Editing an antibody Fv against the bacterial protein B174

Target B174: MPVGGKWVKVASADELSNCQVMGVEAMGIPVALYSVDGEVFATADMCSHGKARLSDGYLDELEIECPLHQGTFDIRTGAPVKAPCVVPVQSFPARIENSEVLVFIDE

Starting Fv: VH: EVQLQQSGAELARPGASVKLSCKASGYTFTDYDMQWVKQRPGQGLEWIGAIYPEDGRTRYIQNFKGKATLTADKSSSTAYMQLSSLASEDSAVYYCARMPDYDDDDLYEYWGQGTSVTVSS VL: DIVMTQSPASLSMAIGEKVTIRCITSTDVREFLNWYQQKPGEPPKLLISEANKLQPGVPSRFSSSGYGTDFVFTIENMLSEDVADYYCLQSKNMLSTFGGGTKLEIK

Structure prediction before any mutation:
Amino acid sequence: MPVGGKWVKVASADELSNCQVMGVEAMGIPVALYSVDGEVFATADMCSHGKARLSDGYLDELEIECPLHQGTFDIRTGAPVKAPCVVPVQSFPARIENSEVLVFIDE
Amino acid sequence: EVQLQQSGAELARPGASVKLSCKASGYTFTDYDMQWVKQRPGQGLEWIGAIYPEDGRTRYIQNFKGKATLTADKSSSTAYMQLSSLASEDSAVYYCARMPDYDDDDLYEYWGQGTSVTVSS
Amino acid sequence: DIVMTQSPASLSMAIGEKVTIRCITSTDVREFLNWYQQKPGEPPKLLISEANKLQPGVPSRFSSSGYGTDFVFTIENMLSEDVADYYCLQSKNMLSTFGGGTKLEIK
Repeated sequence: MPVGGKWVKVASADELSNCQVMGVEAMGIPVALYSVDGEVFATADMCSHGKARLSDGYLDELEIECPLHQGTFDIRTGAPVKAPCVVPVQSFPARIENSEVLVFIDE
Repeated sequence: EVQLQQSGAELARPGASVKLSCKASGYTFTDYDMQWVKQRPGQGLEWIGAIYPEDGRTRYIQNFKGKATLTADKSSSTAYMQLSSLASEDSAVYYCARMPDYDDDDLYEYWGQGTSVTVSS
Repeated sequence: DIVMTQSPASLSMAIGEKVTIRCITSTDVREFLNWYQQKPGEPPKLLISEANKLQPGVPSRFSSSGYGTDFVFTIENMLSEDVADYYCLQSKNMLSTFGGGTKLEIK
């Protein structure tokens, strides 16, 4: 059985810094990327019902609002913050290396 | 049948505040965002921000943070915008507009008639 | 904030001619670009959403195309009733910025 996962290059650091929020695909998984104060974060891009992208939502500090008003989520952990949603979204480790944004995808 | 009825013209002095209203009818007020737009005489459109009346969440373009405050009263189906610390550049027509909700297949955007604000000494 | 460059600022066209208006955004807004018409003394009217989706009741002589940063709005066979100001608006991440506008007049 293969152990762990791998770091996937998904975007340039400059592109993410300029737009602050963007959707990418990491090994076929839709991922939302966030840049706040020089740090990068990643969550699953699909809101709880799969109808909207969190990457199309409004980022207020460390909270991302679903555009279909299904709640807000902490971008660091994927935990729900504001109602109505109580189901978290998956978070992923993310970092910048050599001016590229990398996301860790577990098996 | 959807209507947005905005409050009447305002005349104010520099440094004062005004509160504009936008009364909605013909739809479920809490289900749609309400946006606000500014237009100075002979000038283009400037987007201010929006409010989701169900829970009062707001968002603003940077230039209007601290200038505009959006609120909503669910019991009267009325959205409000307060403009603070008025100056001559705040003299404009202000519109409210109900945003579409494409998830509900409601593609229409409805606009109020506008409220004129004049700031003069 | 996303900077919008709309051109031309004014345009004089004869009846029956083709009108072309361009909108360039400072960052990638994907398909989240709308077009509005505003006649004197009236509020703006949404004509086209999501780059190319014509609103109900809008005549088919109006169209638009583009994706990302470069968008084009077209009126085929201009009519006198098309005299108005026209605006593009980006709505990426639930925040919006209008272009500077285009005054369309009859020659």

The site on B174 is largely made of loops, including K51 to R53 and C66 to H69, along with helical S55 and D56 and strand residues Y58 and E65. In the starting design, light-chain loops cover target S55 to Y58, while heavy-chain loops reach target K51, Y58, E65, L68 and H69. Numbering runs sequentially along each chain rather than by an antibody scheme.

All structures and outcomes are computed, so each verdict rests on a predicted interface and not on an assay. Every step is compared with the parent, the best design up to that point.

Step 1. Heavy-chain D33->Y is combined with light-chain N93->T and L95->V. In the parent, D33 hydrogen-bonds to target H69, N93 hydrogen-bonds to the backbone of target S55 and G57, and L95 rests on target Y58. The variant is a far poorer predicted binder. It has no reliable placement on the target; lost hydrogen bonds may be responsible, but the edits cannot be separated.

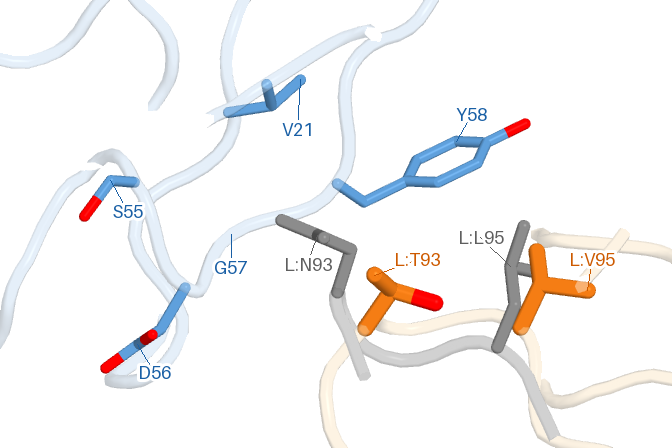
Light-chain N93->T and L95->V are overlaid on the parent's pose near target S55, G57 and Y58, with old side chains gray, new ones orange and target residues blue. These views use one predicted model apiece and draw its polar contacts as dashes; the text goes by what most predictions agree on, which may be fewer bonds.

Step 2. Heavy-chain Y52->R replaces a CDR-H2 ring lying against target H69, while light-chain N93->L and L95->K alter the CDR-L3 contacts with the target backbone and Y58. Together they are predicted to diminish binding sharply, and no dependable complex emerges. Leucine cannot reproduce asparagine's side-chain hydrogen bonds, and the added charges may suit packing positions poorly.

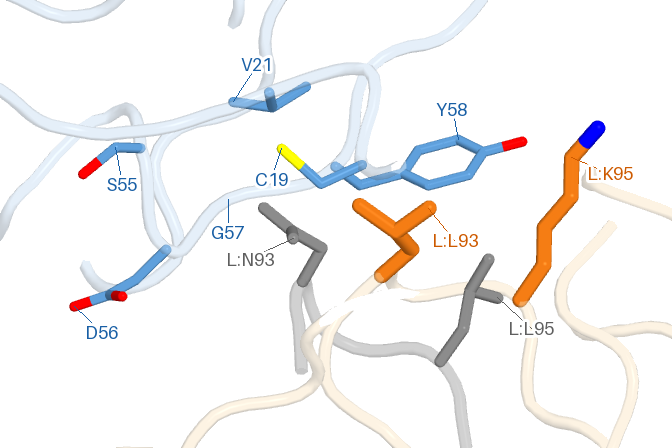
Light-chain N93->L and L95->K are shown with target S55, D56, G57 and Y58.

Step 3. Light-chain L95->I alone changes a side chain resting on target Y58. The variant is predicted to bind better and becomes the parent. Isoleucine keeps that contact, while heavy-chain Y52 moves from target H69 to Q70 and heavy-chain R57 bonds to the Q70 backbone. Heavy-chain D33 loses its bond to target H69 and lies near the like-charged target E65. These mixed changes do not clearly explain the gain.

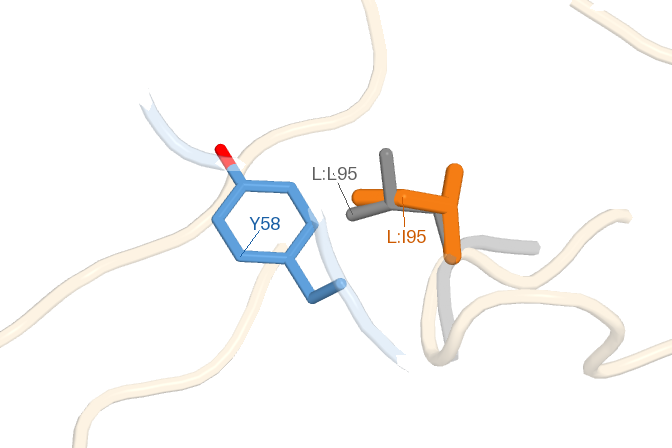
Light-chain L95->I is shown beside target Y58.

Step 4. Heavy-chain Y52->I accompanies light-chain R30->I and N93->T. Y52 touches target Q70, R30 in CDR-L1 forms a salt bridge with target D56 while lying against target R53, and N93 engages target S55 to G57. The design scores far below the parent and cannot be placed with confidence. Removing the salt bridge while disturbing the neighbouring backbone bonds is a plausible cause.

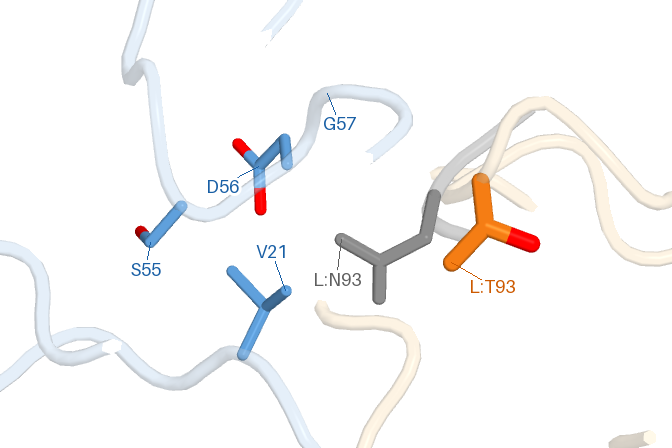
Light-chain N93->T is overlaid on the parent's pose near target V21, S55, D56 and G57.

Step 5. The edits are heavy-chain Y52->L and light-chain K92->N and M94->L. Y52 contacts target Q70; K92 bonds to the target S55 backbone and pairs with target D56; M94 lies across target G57, Y58, E65 and P67. This combination is predicted to bind much worse, with its position left uncertain. The lost charge, the lost ring or the exchange of flexible methionine for branched leucine could each contribute.

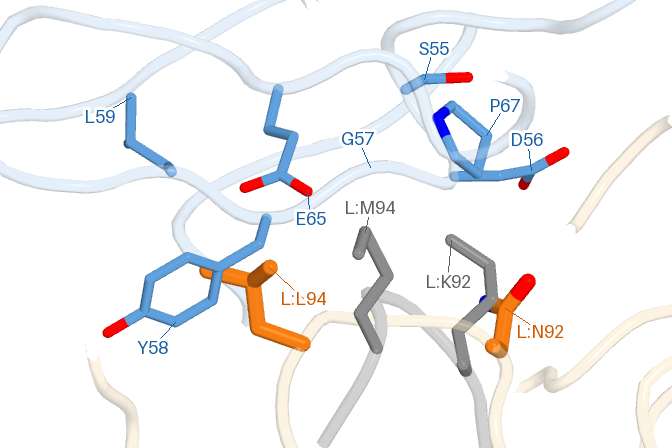
Light-chain M94->L and K92->N are superimposed on the parent's pose near target D56, Y58 and P67.

Step 6. Heavy-chain T58->I and D103->E are joined by light-chain F32->L. The old residues respectively graze target Y58, contact target H69 and rest against target D56. The result is a poorer predicted binder. I58 and L32 keep the same partners, whereas the longer E103 meets target K51 instead. That move may cost useful CDR-H3 packing, although it is not tested alone.

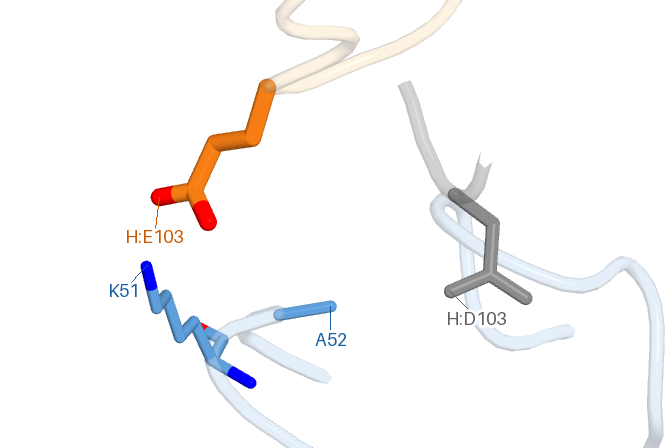
Heavy-chain D103->E is shown near target K51 and A52, with the parent laid onto the new pose.

Step 7. Heavy-chain Y52->D and D55->Y come with light-chain R30->K. Beforehand, Y52 sits against target Q70, D55 only brushes target K82, and R30 pairs with target D56 beside target R53. The edits are predicted to boost binding, and all three carry forward. In a shifted pose, D52 hydrogen-bonds to target H69 despite the nearby target E65, Y55 covers target A83 and P84, and K30 keeps the salt bridge. Heavy-chain Y102 gains contacts with target A52 and the R53 backbone, and heavy-chain R57 bonds to the target A83 backbone. The added packing and bonding probably outweigh losses such as the light-chain K92 salt bridge.

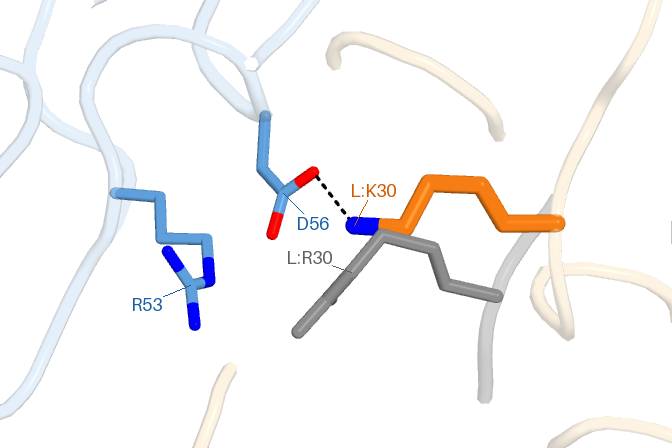
Light-chain R30->K is shown with target R53 and D56.

Step 8. Heavy-chain P53->A changes a CDR-H2 residue with no consistent target contact. The variant scores about level with the parent, which is retained. Alanine also stays clear of the target, suggesting that this side chain matters little to the interface.

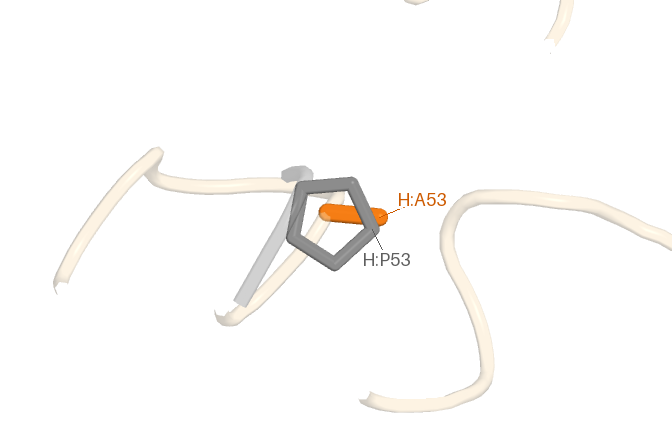
Heavy-chain P53->A is shown with no target residue near enough to draw.

Step 9. Light-chain K30->N replaces the lysine that pairs with target D56 near target R53. This single edit is predicted to diminish binding greatly, leaving no reliable binding orientation. Asparagine is short and neutral, so the salt bridge that either lysine or arginine supplies appears to be worth more than relief from the neighbouring positive charge.

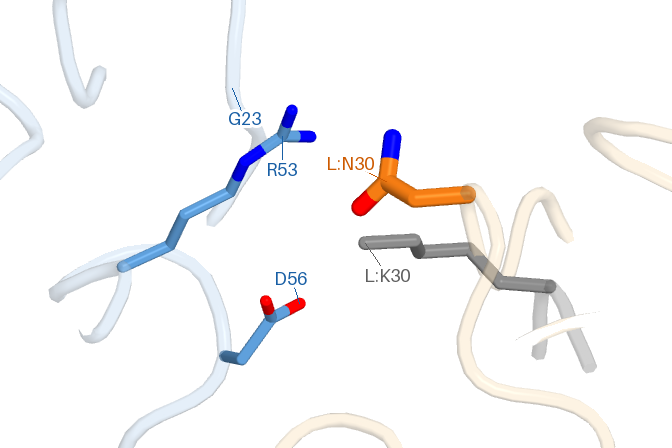
Light-chain K30->N is shown with target G23, R53 and D56.

Step 10. Light-chain N93->R exchanges the amide that bonds to the backbone of target S55 and G57. The variant scores far below the parent. Arginine lies against target V21 and D56 without those bonds, and heavy-chain Y102 loses its hydrogen bonds to target R53 and D56. A compact amide seems to fit this backbone in a way that a long cation cannot.

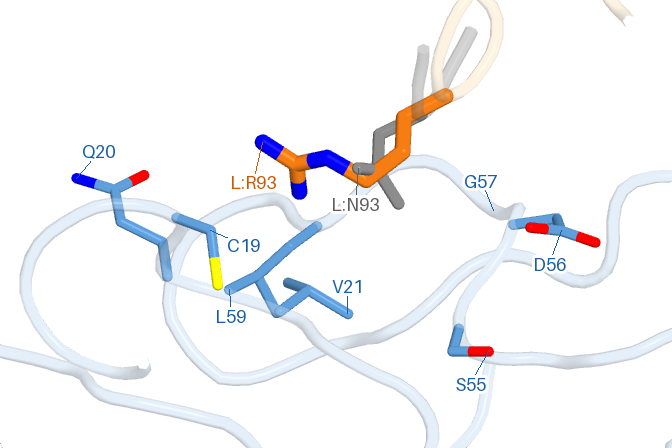
Light-chain N93->R is shown among target V21, S55, D56 and G57.

Step 11. Heavy-chain D33->F alters a CDR-H1 residue that now only skims target H69. A much poorer predicted binder results. Phenylalanine reaches target Q70, and the salt bridge to target E65 passes from heavy-chain R57 to heavy-chain R59, while heavy-chain Y102 leaves target A52. The ring probably gains its contact by unsettling more useful ones.

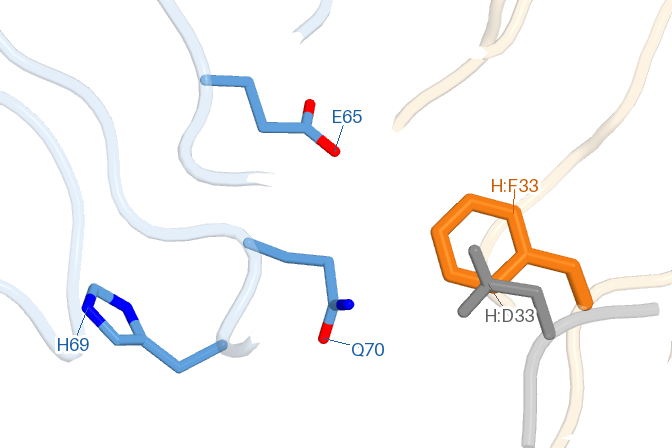
Heavy-chain D33->F is shown with target E65, H69 and Q70.

Step 12. Heavy-chain Y102->F and D103->L are combined with light-chain I95->V. Y102 in CDR-H3 contacts target A52, D56, P67 and L68, and hydrogen-bonds to target D56 and the R53 backbone; D103 touches target L68, and I95 touches target Y58. The design is predicted to bind far worse and has no trustworthy pose. Loss of the tyrosine hydroxyl is one likely factor, though the other edits may share the blame.

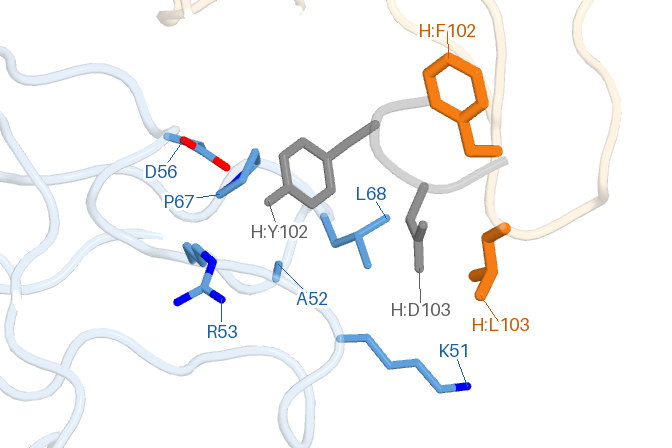
Heavy-chain Y102->F and D103->L are overlaid on the parent's pose near target R53, D56 and L68.

Step 13. Heavy-chain D33->Q replaces the aspartate at the edge of target H69 with a longer, neutral residue. It scores far below the parent. Like phenylalanine, glutamine meets target Q70, and heavy-chain R57 again trades its salt bridge with target E65 for a bond to the Q70 backbone. The shared pattern suggests that extra size, loss of charge or both disturb this region.

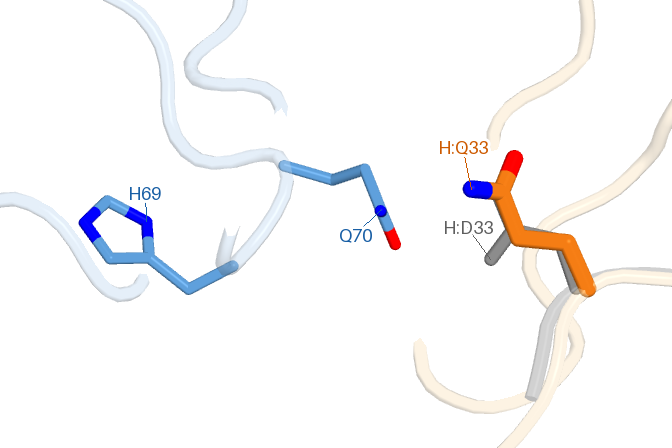
Heavy-chain D33->Q is shown beside target H69 and Q70.

Step 14. Heavy-chain D33->E and Y102->Q accompany light-chain K30->R. In the parent, D33 skims target H69, Y102 spans the target's A52 and L68 loops, and K30 pairs with target D56. The variant is a far poorer predicted binder. E33 presses on target H69 near the like-charged target E65, R30 preserves the salt bridge, and Q102 makes no lasting contact. The missing aromatic contacts are a likely cause, possibly compounded by the longer acid.

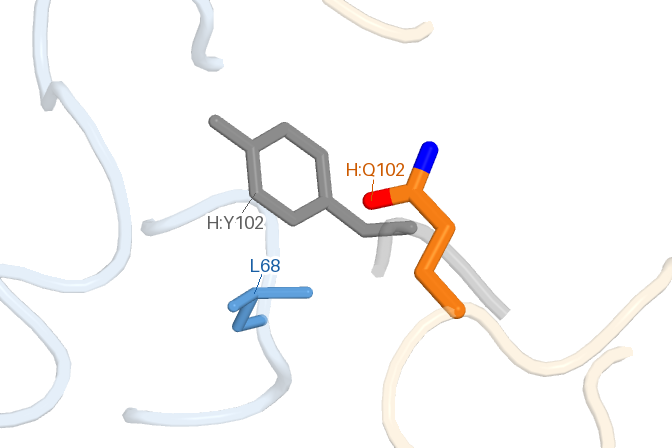
Heavy-chain Y102->Q is shown near target L68, with the parent laid onto the new pose.

Step 15. Heavy-chain R59->I and Y102->F are made with light-chain M94->L. R59 lies on target Y58, Y102 bonds to target R53 and D56, and M94 covers target G57, Y58 and P67. The set is predicted to diminish binding severely, and the complex cannot be modelled reliably. Both Y102->F and M94->L appear in earlier large losses, which casts suspicion on them without isolating either.

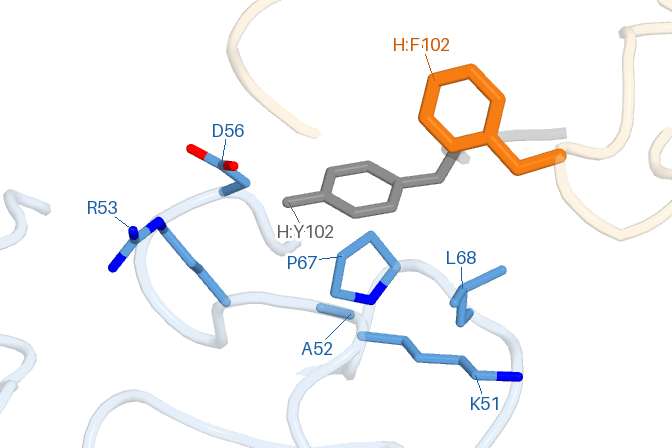
Heavy-chain Y102->F is superimposed on the parent's pose near target A52, R53, D56, P67 and L68.

Step 16. Heavy-chain Y108->F is combined with light-chain F32->K and I95->L. Y108 has no regular target contact, F32 rests against target D56, and I95 against target Y58. The design is predicted to bind better, and all three edits are kept. The restored L95 still meets target Y58, and light-chain M94 adds contact with target E65, but neither F108 nor K32 steadily touches the target. Lysine might complement the acidic target D56 from a distance; the direct contacts leave the gain unexplained.

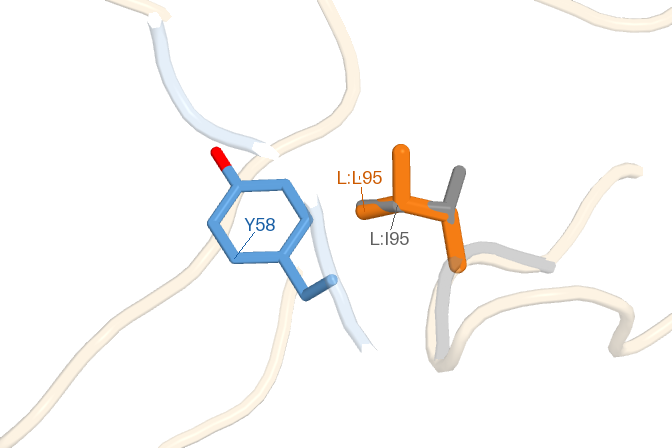
Light-chain I95->L is shown beside target Y58.

The design from step 16 is the best overall, a far better predicted binder than the start, with a confidently modelled interface. It carries heavy-chain Y52->D, D55->Y and Y108->F and light-chain R30->K and F32->K.

Final Fv: VH: EVQLQQSGAELARPGASVKLSCKASGYTFTDYDMQWVKQRPGQGLEWIGAIDPEYGRTRYIQNFKGKATLTADKSSSTAYMQLSSLASEDSAVYYCARMPDYDDDDLFEYWGQGTSVTVSS VL: DIVMTQSPASLSMAIGEKVTIRCITSTDVKEKLNWYQQKPGEPPKLLISEANKLQPGVPSRFSSSGYGTDFVFTIENMLSEDVADYYCLQSKNMLSTFGGGTKLEIK

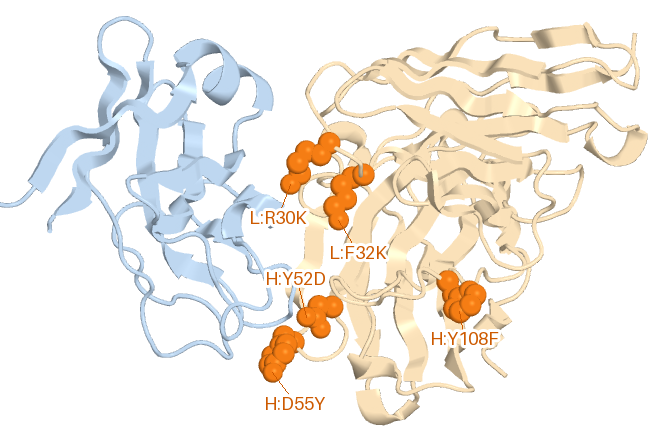
The final complex shows the target in pale blue and the binder in pale orange, with side chains that differ from the start as orange spheres.

The predictions favor a binder that surrounds target S55 to Y58 and extends over the adjoining loops. Single edits give the clearest guidance: a long positive side chain at light-chain 30 for target D56, asparagine at light-chain 93 for the target backbone, and a short aspartate at heavy-chain 33, despite its marginal contact. Light-chain 95 suits leucine or isoleucine against target Y58, with isoleucine ahead in the only direct comparison.

Combined edits support, less directly, tyrosine at heavy-chain 102 for both packing and hydrogen bonding, methionine at light-chain 94, aspartate at heavy-chain 52 for target H69, and tyrosine at heavy-chain 55 over target A83 and P84. Heavy-chain R57 and R59 add a salt bridge to target E65 and packing on target Y58, respectively. The predictions disfavor neutralizing light-chain 30, replacing the amide at light-chain 93, enlarging heavy-chain 33, and combinations that strip heavy-chain Y102 of its ring or hydroxyl.